The target is ribosome-binding factor A.

Target sequence: MTIKQERAAHLIHNILSDLLMNEVSDPALLGATITDVKVDREIEYADIYVHSLDDMDEVMDGLERANGYLRRELAARTRFRRTPVLHFHWDVAIDHGERIDSILDSLHDTDADDAPSSTENTQESQGIDDDRADDGLG

Starting nanobody, numbered sequentially along the chain: EVQLVESGGGLVQAGGSLRLSCAASGSISNIQNEGWYRQAPGKQRVVVARISSGGTTKFSNSVKGRFTISRDNAKNTVYLQMNSLKPEDTAVYYCWLYLFGRGYYWGQGTQVTVSS

Backbone model:
Amino acid sequence: MTIKQERAAHLIHNILSDLLMNEVSDPALLGATITDVKVDREIEYADIYVHSLDDMDEVMDGLERANGYLRRELAARTRFRRTPVLHFHWDVAIDHGERIDSILDSLHDTDADDAPSSTENTQESQGIDDDRADDGLG
Amino acid sequence: EVQLVESGGGLVQAGGSLRLSCAASGSISNIQNEGWYRQAPGKQRVVVARISSGGTTKFSNSVKGRFTISRDNAKNTVYLQMNSLKPEDTAVYYCWLYLFGRGYYWGQGTQVTVSS
């Protein structure tokens, strides 16, 4: 993936996340989170990976209803020569990790003190006093 | 090592109010989304409220106008104020976080029971 593709993917991720959090009012998308964005070489298509604790079919239907609006807002906020077409996908990798972690948690009450790799999505690794000043520092 | 602990649930009459708290501890950074969901026995989980890092709040249609959500950054605590409670609000309530690059975290839940 080129530097242009990486920069475009980051820009799209940030703009669409802001739109979902602050502009879109569809209740189906209340908890929707963009987990990854990938673009093709020519930046004609963007693959947007989404997850939510709500029902997948309801979320995906909501994203299809919002697709035109989201693409128009993306176009208004960017300088792409042609705004990429948005393809929404459910992030199934999160479901696989979430399913595995849930099974392990239900099998025992006490978690291992070790940093269990299969449960890392439910457990931390980073600094604590980040203070969500909302600058997105990771 | 991220841990979320819900509290404030209980039994309340219809029309009453409860305030739920979600205290977060551990290595918390890069919160992408956070809020509350609920699940009644035999039902699918439903996200009812969420708050962005910038303070924008949103609610499901079933609770809009009756619930509010707020965050105390100094205490790493998110609150769900539930007013005008109805029997249909009876559920286990869970707070949740999604951390960029790390995924979801949620607590053990707190039971809310609304009697008619």

All structures and effects on binding described here are computed predictions, not laboratory measurements.

The first design mutates Gly103 to Asn in the binder's CDR3, and predicted affinity falls sharply. The glycine has no stable contact with the target, yet the mutant cannot be placed reliably. Lost contacts do not explain this, though the loop may need glycine's small size or backbone freedom. The starting sequence remains the parent.

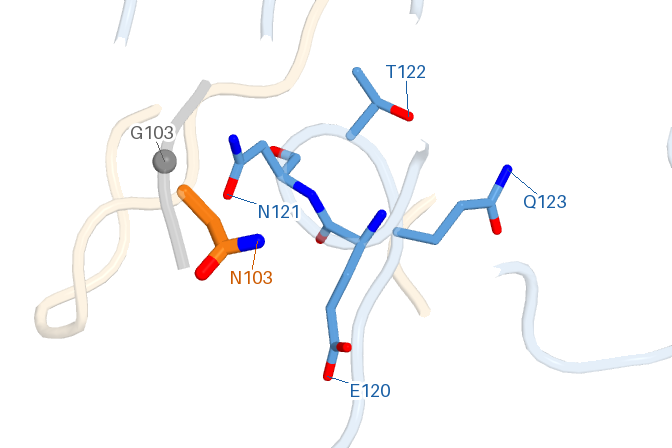
Gly103 to Asn, overlaid on the parent's pose near target Asn121 and Gln123, with the old residue gray, the new orange and the target blue. The close-ups each come from a single predicted structure, whose polar contacts are dashed; the text goes by what most predictions agree on, which may be fewer bonds.

Gly26 to Arg, in CDR1, gives a better predicted binder and becomes the parent. Neither residue keeps contact with the target. The binder shifts its position, so the benefit may be indirect, but no particular interaction accounts for it.

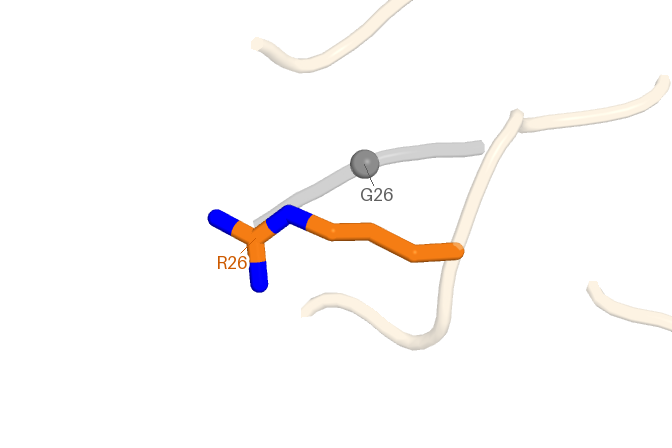
Gly26 to Arg, with the earlier binder overlaid on the new pose and no target residue close enough to show.

Changing Trp96 to Met in CDR3 brings a large predicted loss. The tryptophan lies against target Gly31 and Leu53, and with methionine no dependable binding mode emerges. A thin, flexible chain probably cannot replace the broad ring on this patch, despite being hydrophobic.

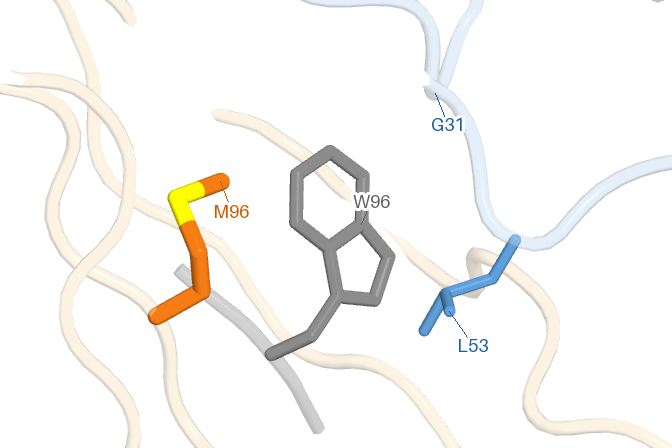
Trp96 to Met beside target Gly31 and Leu53.

Arg102 to Leu, also in CDR3, leaves predicted affinity about level, and the parent stands. Arginine only grazes target Gln123, and leucine finds no lasting partner. As the pose moves, binder Val47 leaves target Gly31 and binder Tyr98 leaves target Ile94. Neither those contacts nor the positive charge appears essential.

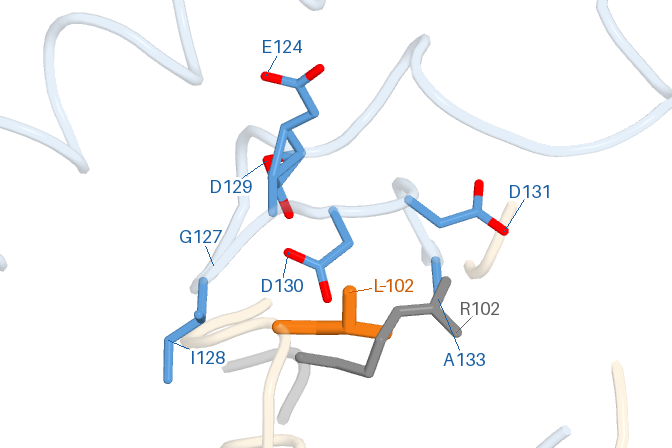
Arg102 to Leu near the target's tail, including Glu124, Ile128 and Asp130.

The CDR2 mutation Arg50 to Trp is strongly disfavored by the calculation. Arginine rests against target Met21 and Leu30 and hydrogen-bonds to their backbones. Tryptophan extends the packing to target Leu20 and Gly31 but gives up those bonds. The interface also rearranges: binder Ser52 and Lys58 gain contacts, while Gln32, Asn33 and Val47 lose some packing. Extra hydrophobic surface seems a poor exchange for bonds to the backbone here.

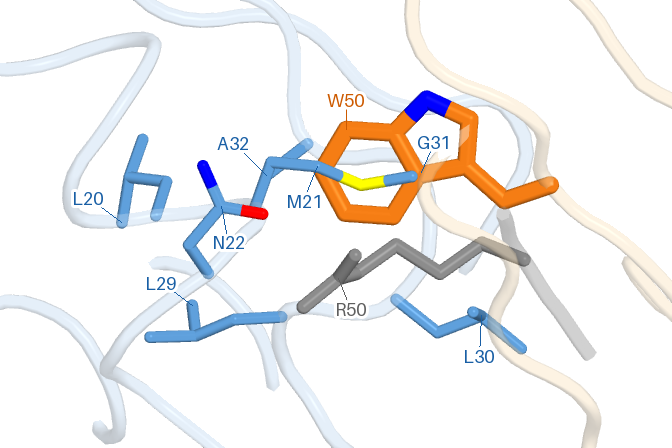
Arg50 to Trp among target Leu20, Met21, Leu30 and Gly31.

With Tyr104 to Arg in CDR3, the design is a much poorer predicted binder and has no reliable pose. The tyrosine sits against target His51, Leu53 and Ile94, hydrogen-bonding to His51 and the backbone of target Ser52. Arginine can donate hydrogen bonds too, but its charge and flexibility probably suit this partly nonpolar site badly.

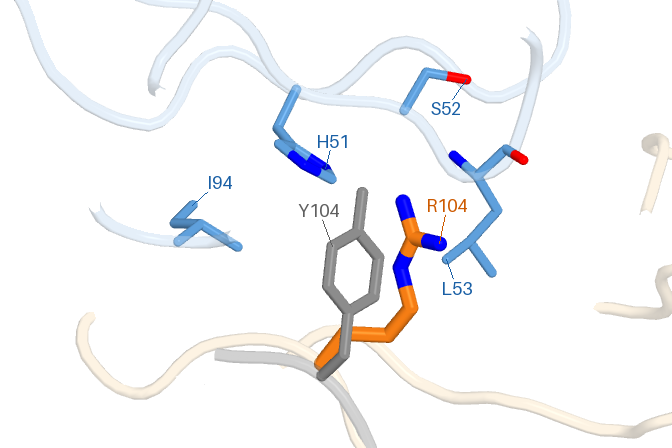
Tyr104 to Arg, overlaid on the parent's pose, with target His51, Ser52, Leu53 and Ile94.

Mutating Lys58 to Ile in CDR2 makes predicted affinity fall steeply. Lysine runs alongside target Asn22 and hydrogen-bonds to the backbone of target Val24. Isoleucine instead touches target Leu30 in a shifted pose. Its side chain is shorter and cannot donate a hydrogen bond, which likely explains the loss.

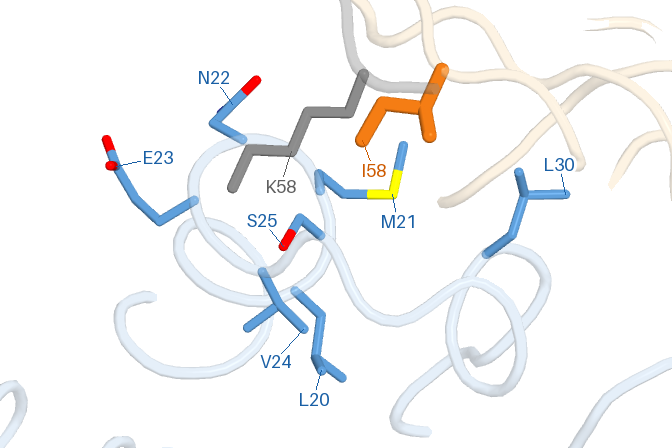
Lys58 to Ile near target Asn22, Val24 and Leu30.

Phe100 to Trp, in CDR3, is roughly neutral in the calculation and is not kept. Either ring leans on target His13, and the adjusted pose brings binder Ser52 against target Met21. The smaller aromatic apparently already supplies what this contact needs.

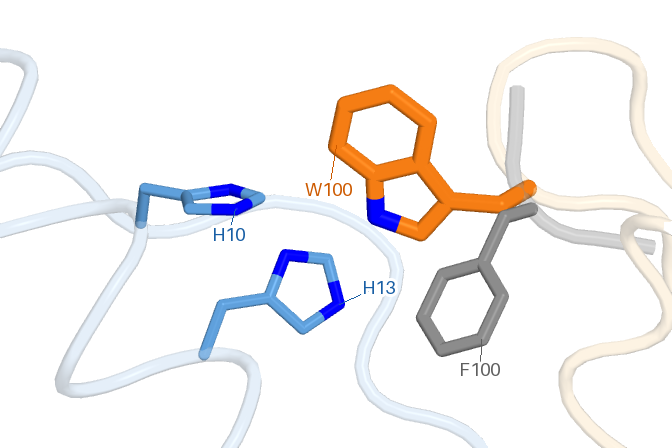
Phe100 to Trp beside target His10 and His13.

Tyr104 to Trp produces a large predicted loss. Tryptophan retains the hydrogen bond to target His51 and packs against target Thr33, His51, Ser52 and Leu53. However, the bond to the Ser52 backbone disappears, and neither this residue nor binder Tyr98 now reaches target Ile94. Together with the arginine result, this suggests that the site depends on tyrosine's particular shape and hydroxyl placement.

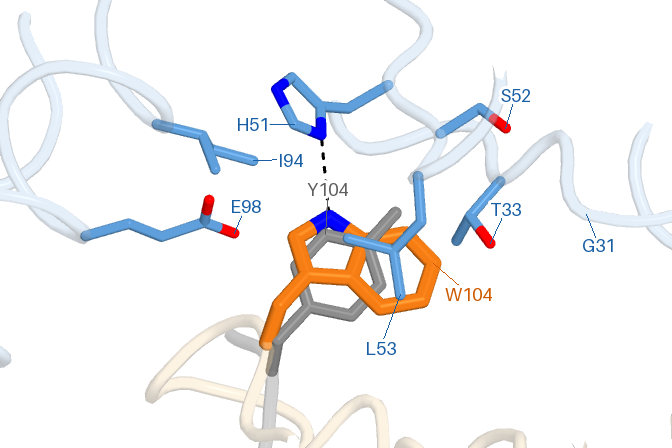
Tyr104 to Trp among target Thr33, His51, Ser52, Leu53 and Ile94.

In CDR1, Asn33 to Arg is heavily disfavored by the calculation, which finds no convincing placement for the binder. Asparagine fits against target Met21 while hydrogen-bonding to target Thr33 and the Ala32 backbone. Such a close polar fit probably leaves no room for a long, charged side chain.

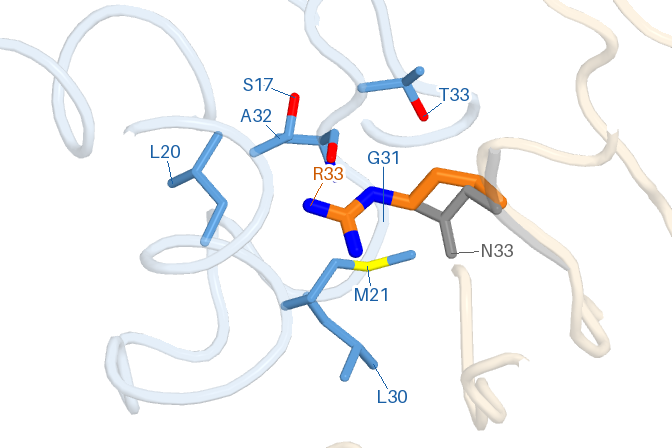
Asn33 to Arg, overlaid on the parent's pose, near target Met21, Ala32 and Thr33.

Phe59 to Tyr, in CDR2, makes little difference to predicted binding, so phenylalanine stays. Both rings merely brush target Leu30, consistent with a peripheral position. Binder Ser52 gains a hydrogen bond to target Asn22 while binder Val47 parts from target Gly31, with no clear net effect.

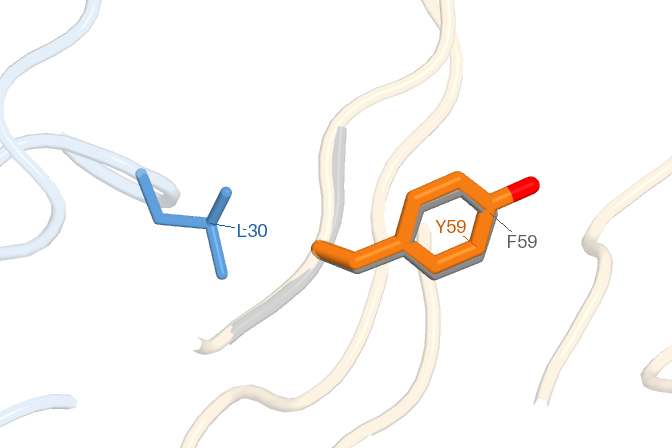
Phe59 to Tyr near target Leu30, with the parent overlaid on the new pose.

Lys58 to Arg yields a predicted gain, and this design, which also carries Arg26, becomes the parent. Arginine preserves lysine's hydrogen bond to the target's Val24 backbone, adds another to the Asn22 backbone, and lies against Leu30. In the shifted pose, binder Ser52 also bonds to target Asn22, though binder Tyr98 loses target Ile94. Since isoleucine also reaches Leu30 and fares poorly, the likelier source of the gain is the guanidinium group's ability to bridge backbone carbonyls.

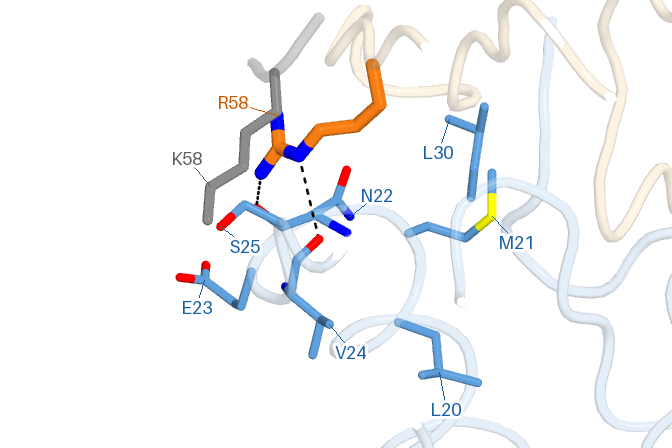
Lys58 to Arg beside target Asn22, Val24 and Leu30.

The CDR1 mutation Ile31 to Asn makes a poorer predicted binder than the new parent. Neither side chain engages the target consistently, but the pose changes and neighboring binder Gln32 loses its hydrogen bond to target His13. Isoleucine may help hold the loop in the shape that presents Gln32.

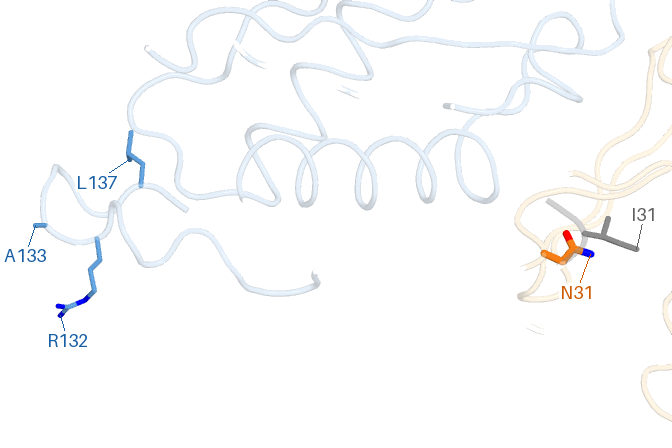
Ile31 to Asn with target Arg132, Ala133 and Leu137.

After Tyr98 to Asp in CDR3, predicted affinity falls far below the parent's, and the complex has no well-defined arrangement. Tyrosine covers Thr33 and Thr35 on a target strand. Aspartate probably fails to span that surface, and its charge would be costly to bury.

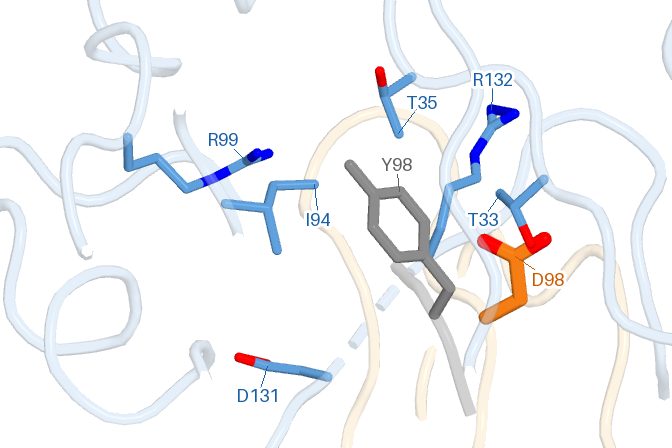
Tyr98 to Asp, overlaid on the parent's pose, near target Thr33, Thr35 and Ile94.

Tyr98 to Gln also brings a large predicted loss, again without a trustworthy pose. Glutamine is longer than aspartate and neutral, so charge alone cannot explain both results. The likely common cause is removal of the flat ring from the target's threonines.

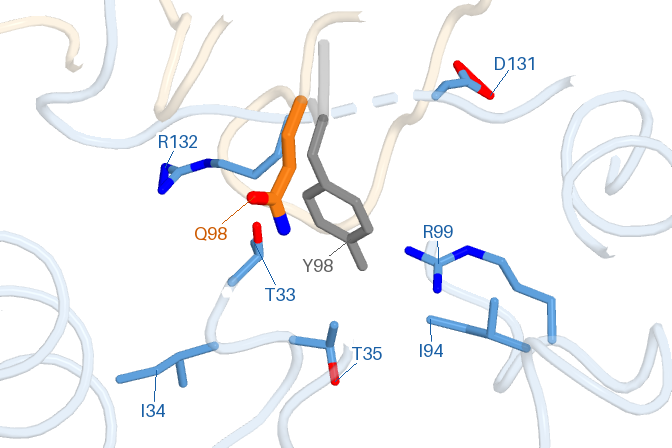
Tyr98 to Gln, overlaid on the parent's pose, near target Thr33, Ile34 and Thr35.

Gly101 to Leu, in CDR3, leaves predicted binding essentially unchanged and is not carried forward. Glycine has only a glancing contact with target Arg99, and leucine makes no stable contact in the shifted pose. The loop seems to have room for bulk here without profiting from it.

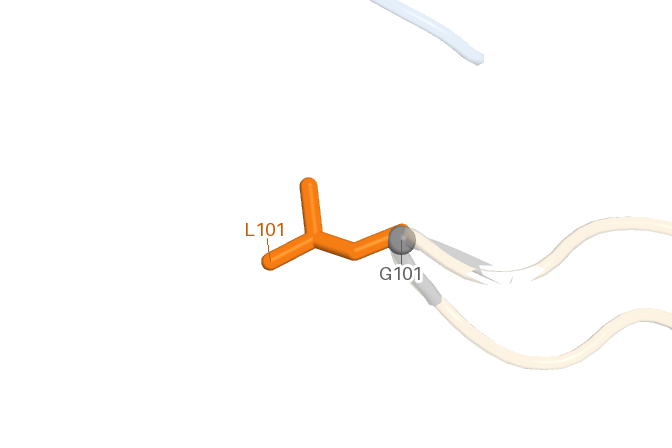
Gly101 to Leu, with the parent overlaid on the new pose and no target residue close enough to show.

Arg102 to Asp is disfavored by the calculation. In this parent, arginine skims target Arg99 and Asn121, whereas aspartate holds no contact and the pose moves. Leucine is tolerated here in the earlier parent, so adding negative charge probably matters more than removing arginine. Repulsion from the target's acidic tail is plausible, although the contacts do not establish it.

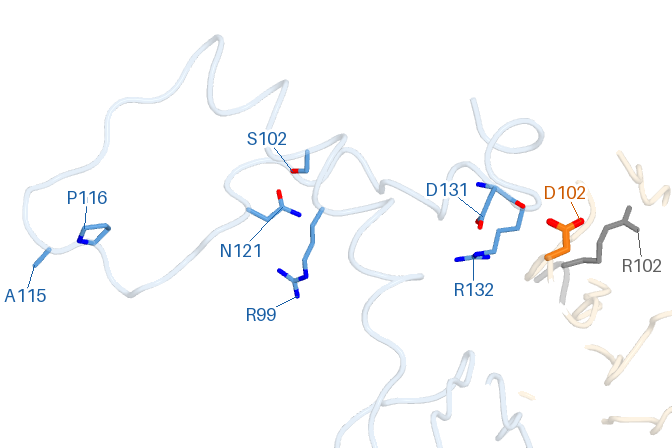
Arg102 to Asp near target Arg99, Asn121 and Asp131.

The best design overall combines Gly26 to Arg with Lys58 to Arg. It is a better predicted binder than the starting nanobody, and its interface is modelled with confidence.

Final sequence: EVQLVESGGGLVQAGGSLRLSCAASRSISNIQNEGWYRQAPGKQRVVVARISSGGTTRFSNSVKGRFTISRDNAKNTVYLQMNSLKPEDTAVYYCWLYLFGRGYYWGQGTQVTVSS

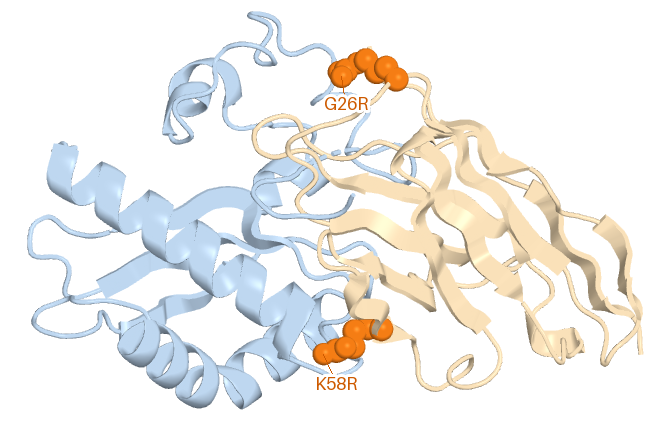
The final complex, with the target pale blue, the binder pale orange, and binder Arg26 and Arg58 as orange spheres.

Against this target, the predictions favor hydrogen-bond donors aimed at exposed backbone, alongside well-fitted aromatic rings. Binder positions 50 and 58 do best with arginine, which reaches the target backbone at Met21, Asn22, Val24 and Leu30. The binder's compact Asn33 bonds along target Gly31 to Thr33, while its Gln32 engages target His13 and Ile34. In CDR3, the preferred rings are Trp96 over target Gly31 and Leu53, Tyr98 over target Thr33 and Thr35, and Tyr104 against target His51, Leu53 and Ile94. Position 100 accepts either phenylalanine or tryptophan. Binder Tyr37, Arg45, Val47 and Trp106 also surround target Leu53, although they, like Gln32, are untested by mutation.

Away from the main contacts, the predictions favor binder Arg26, Ile31 and Gly103, possibly for their effects on loop shape or pose. They weigh against trading the donors at 50 and 58 for hydrophobic residues, putting a long charged residue at 33, removing the rings at 96, 98 or 104, enlarging the ring at 104, and placing negative charge at 102.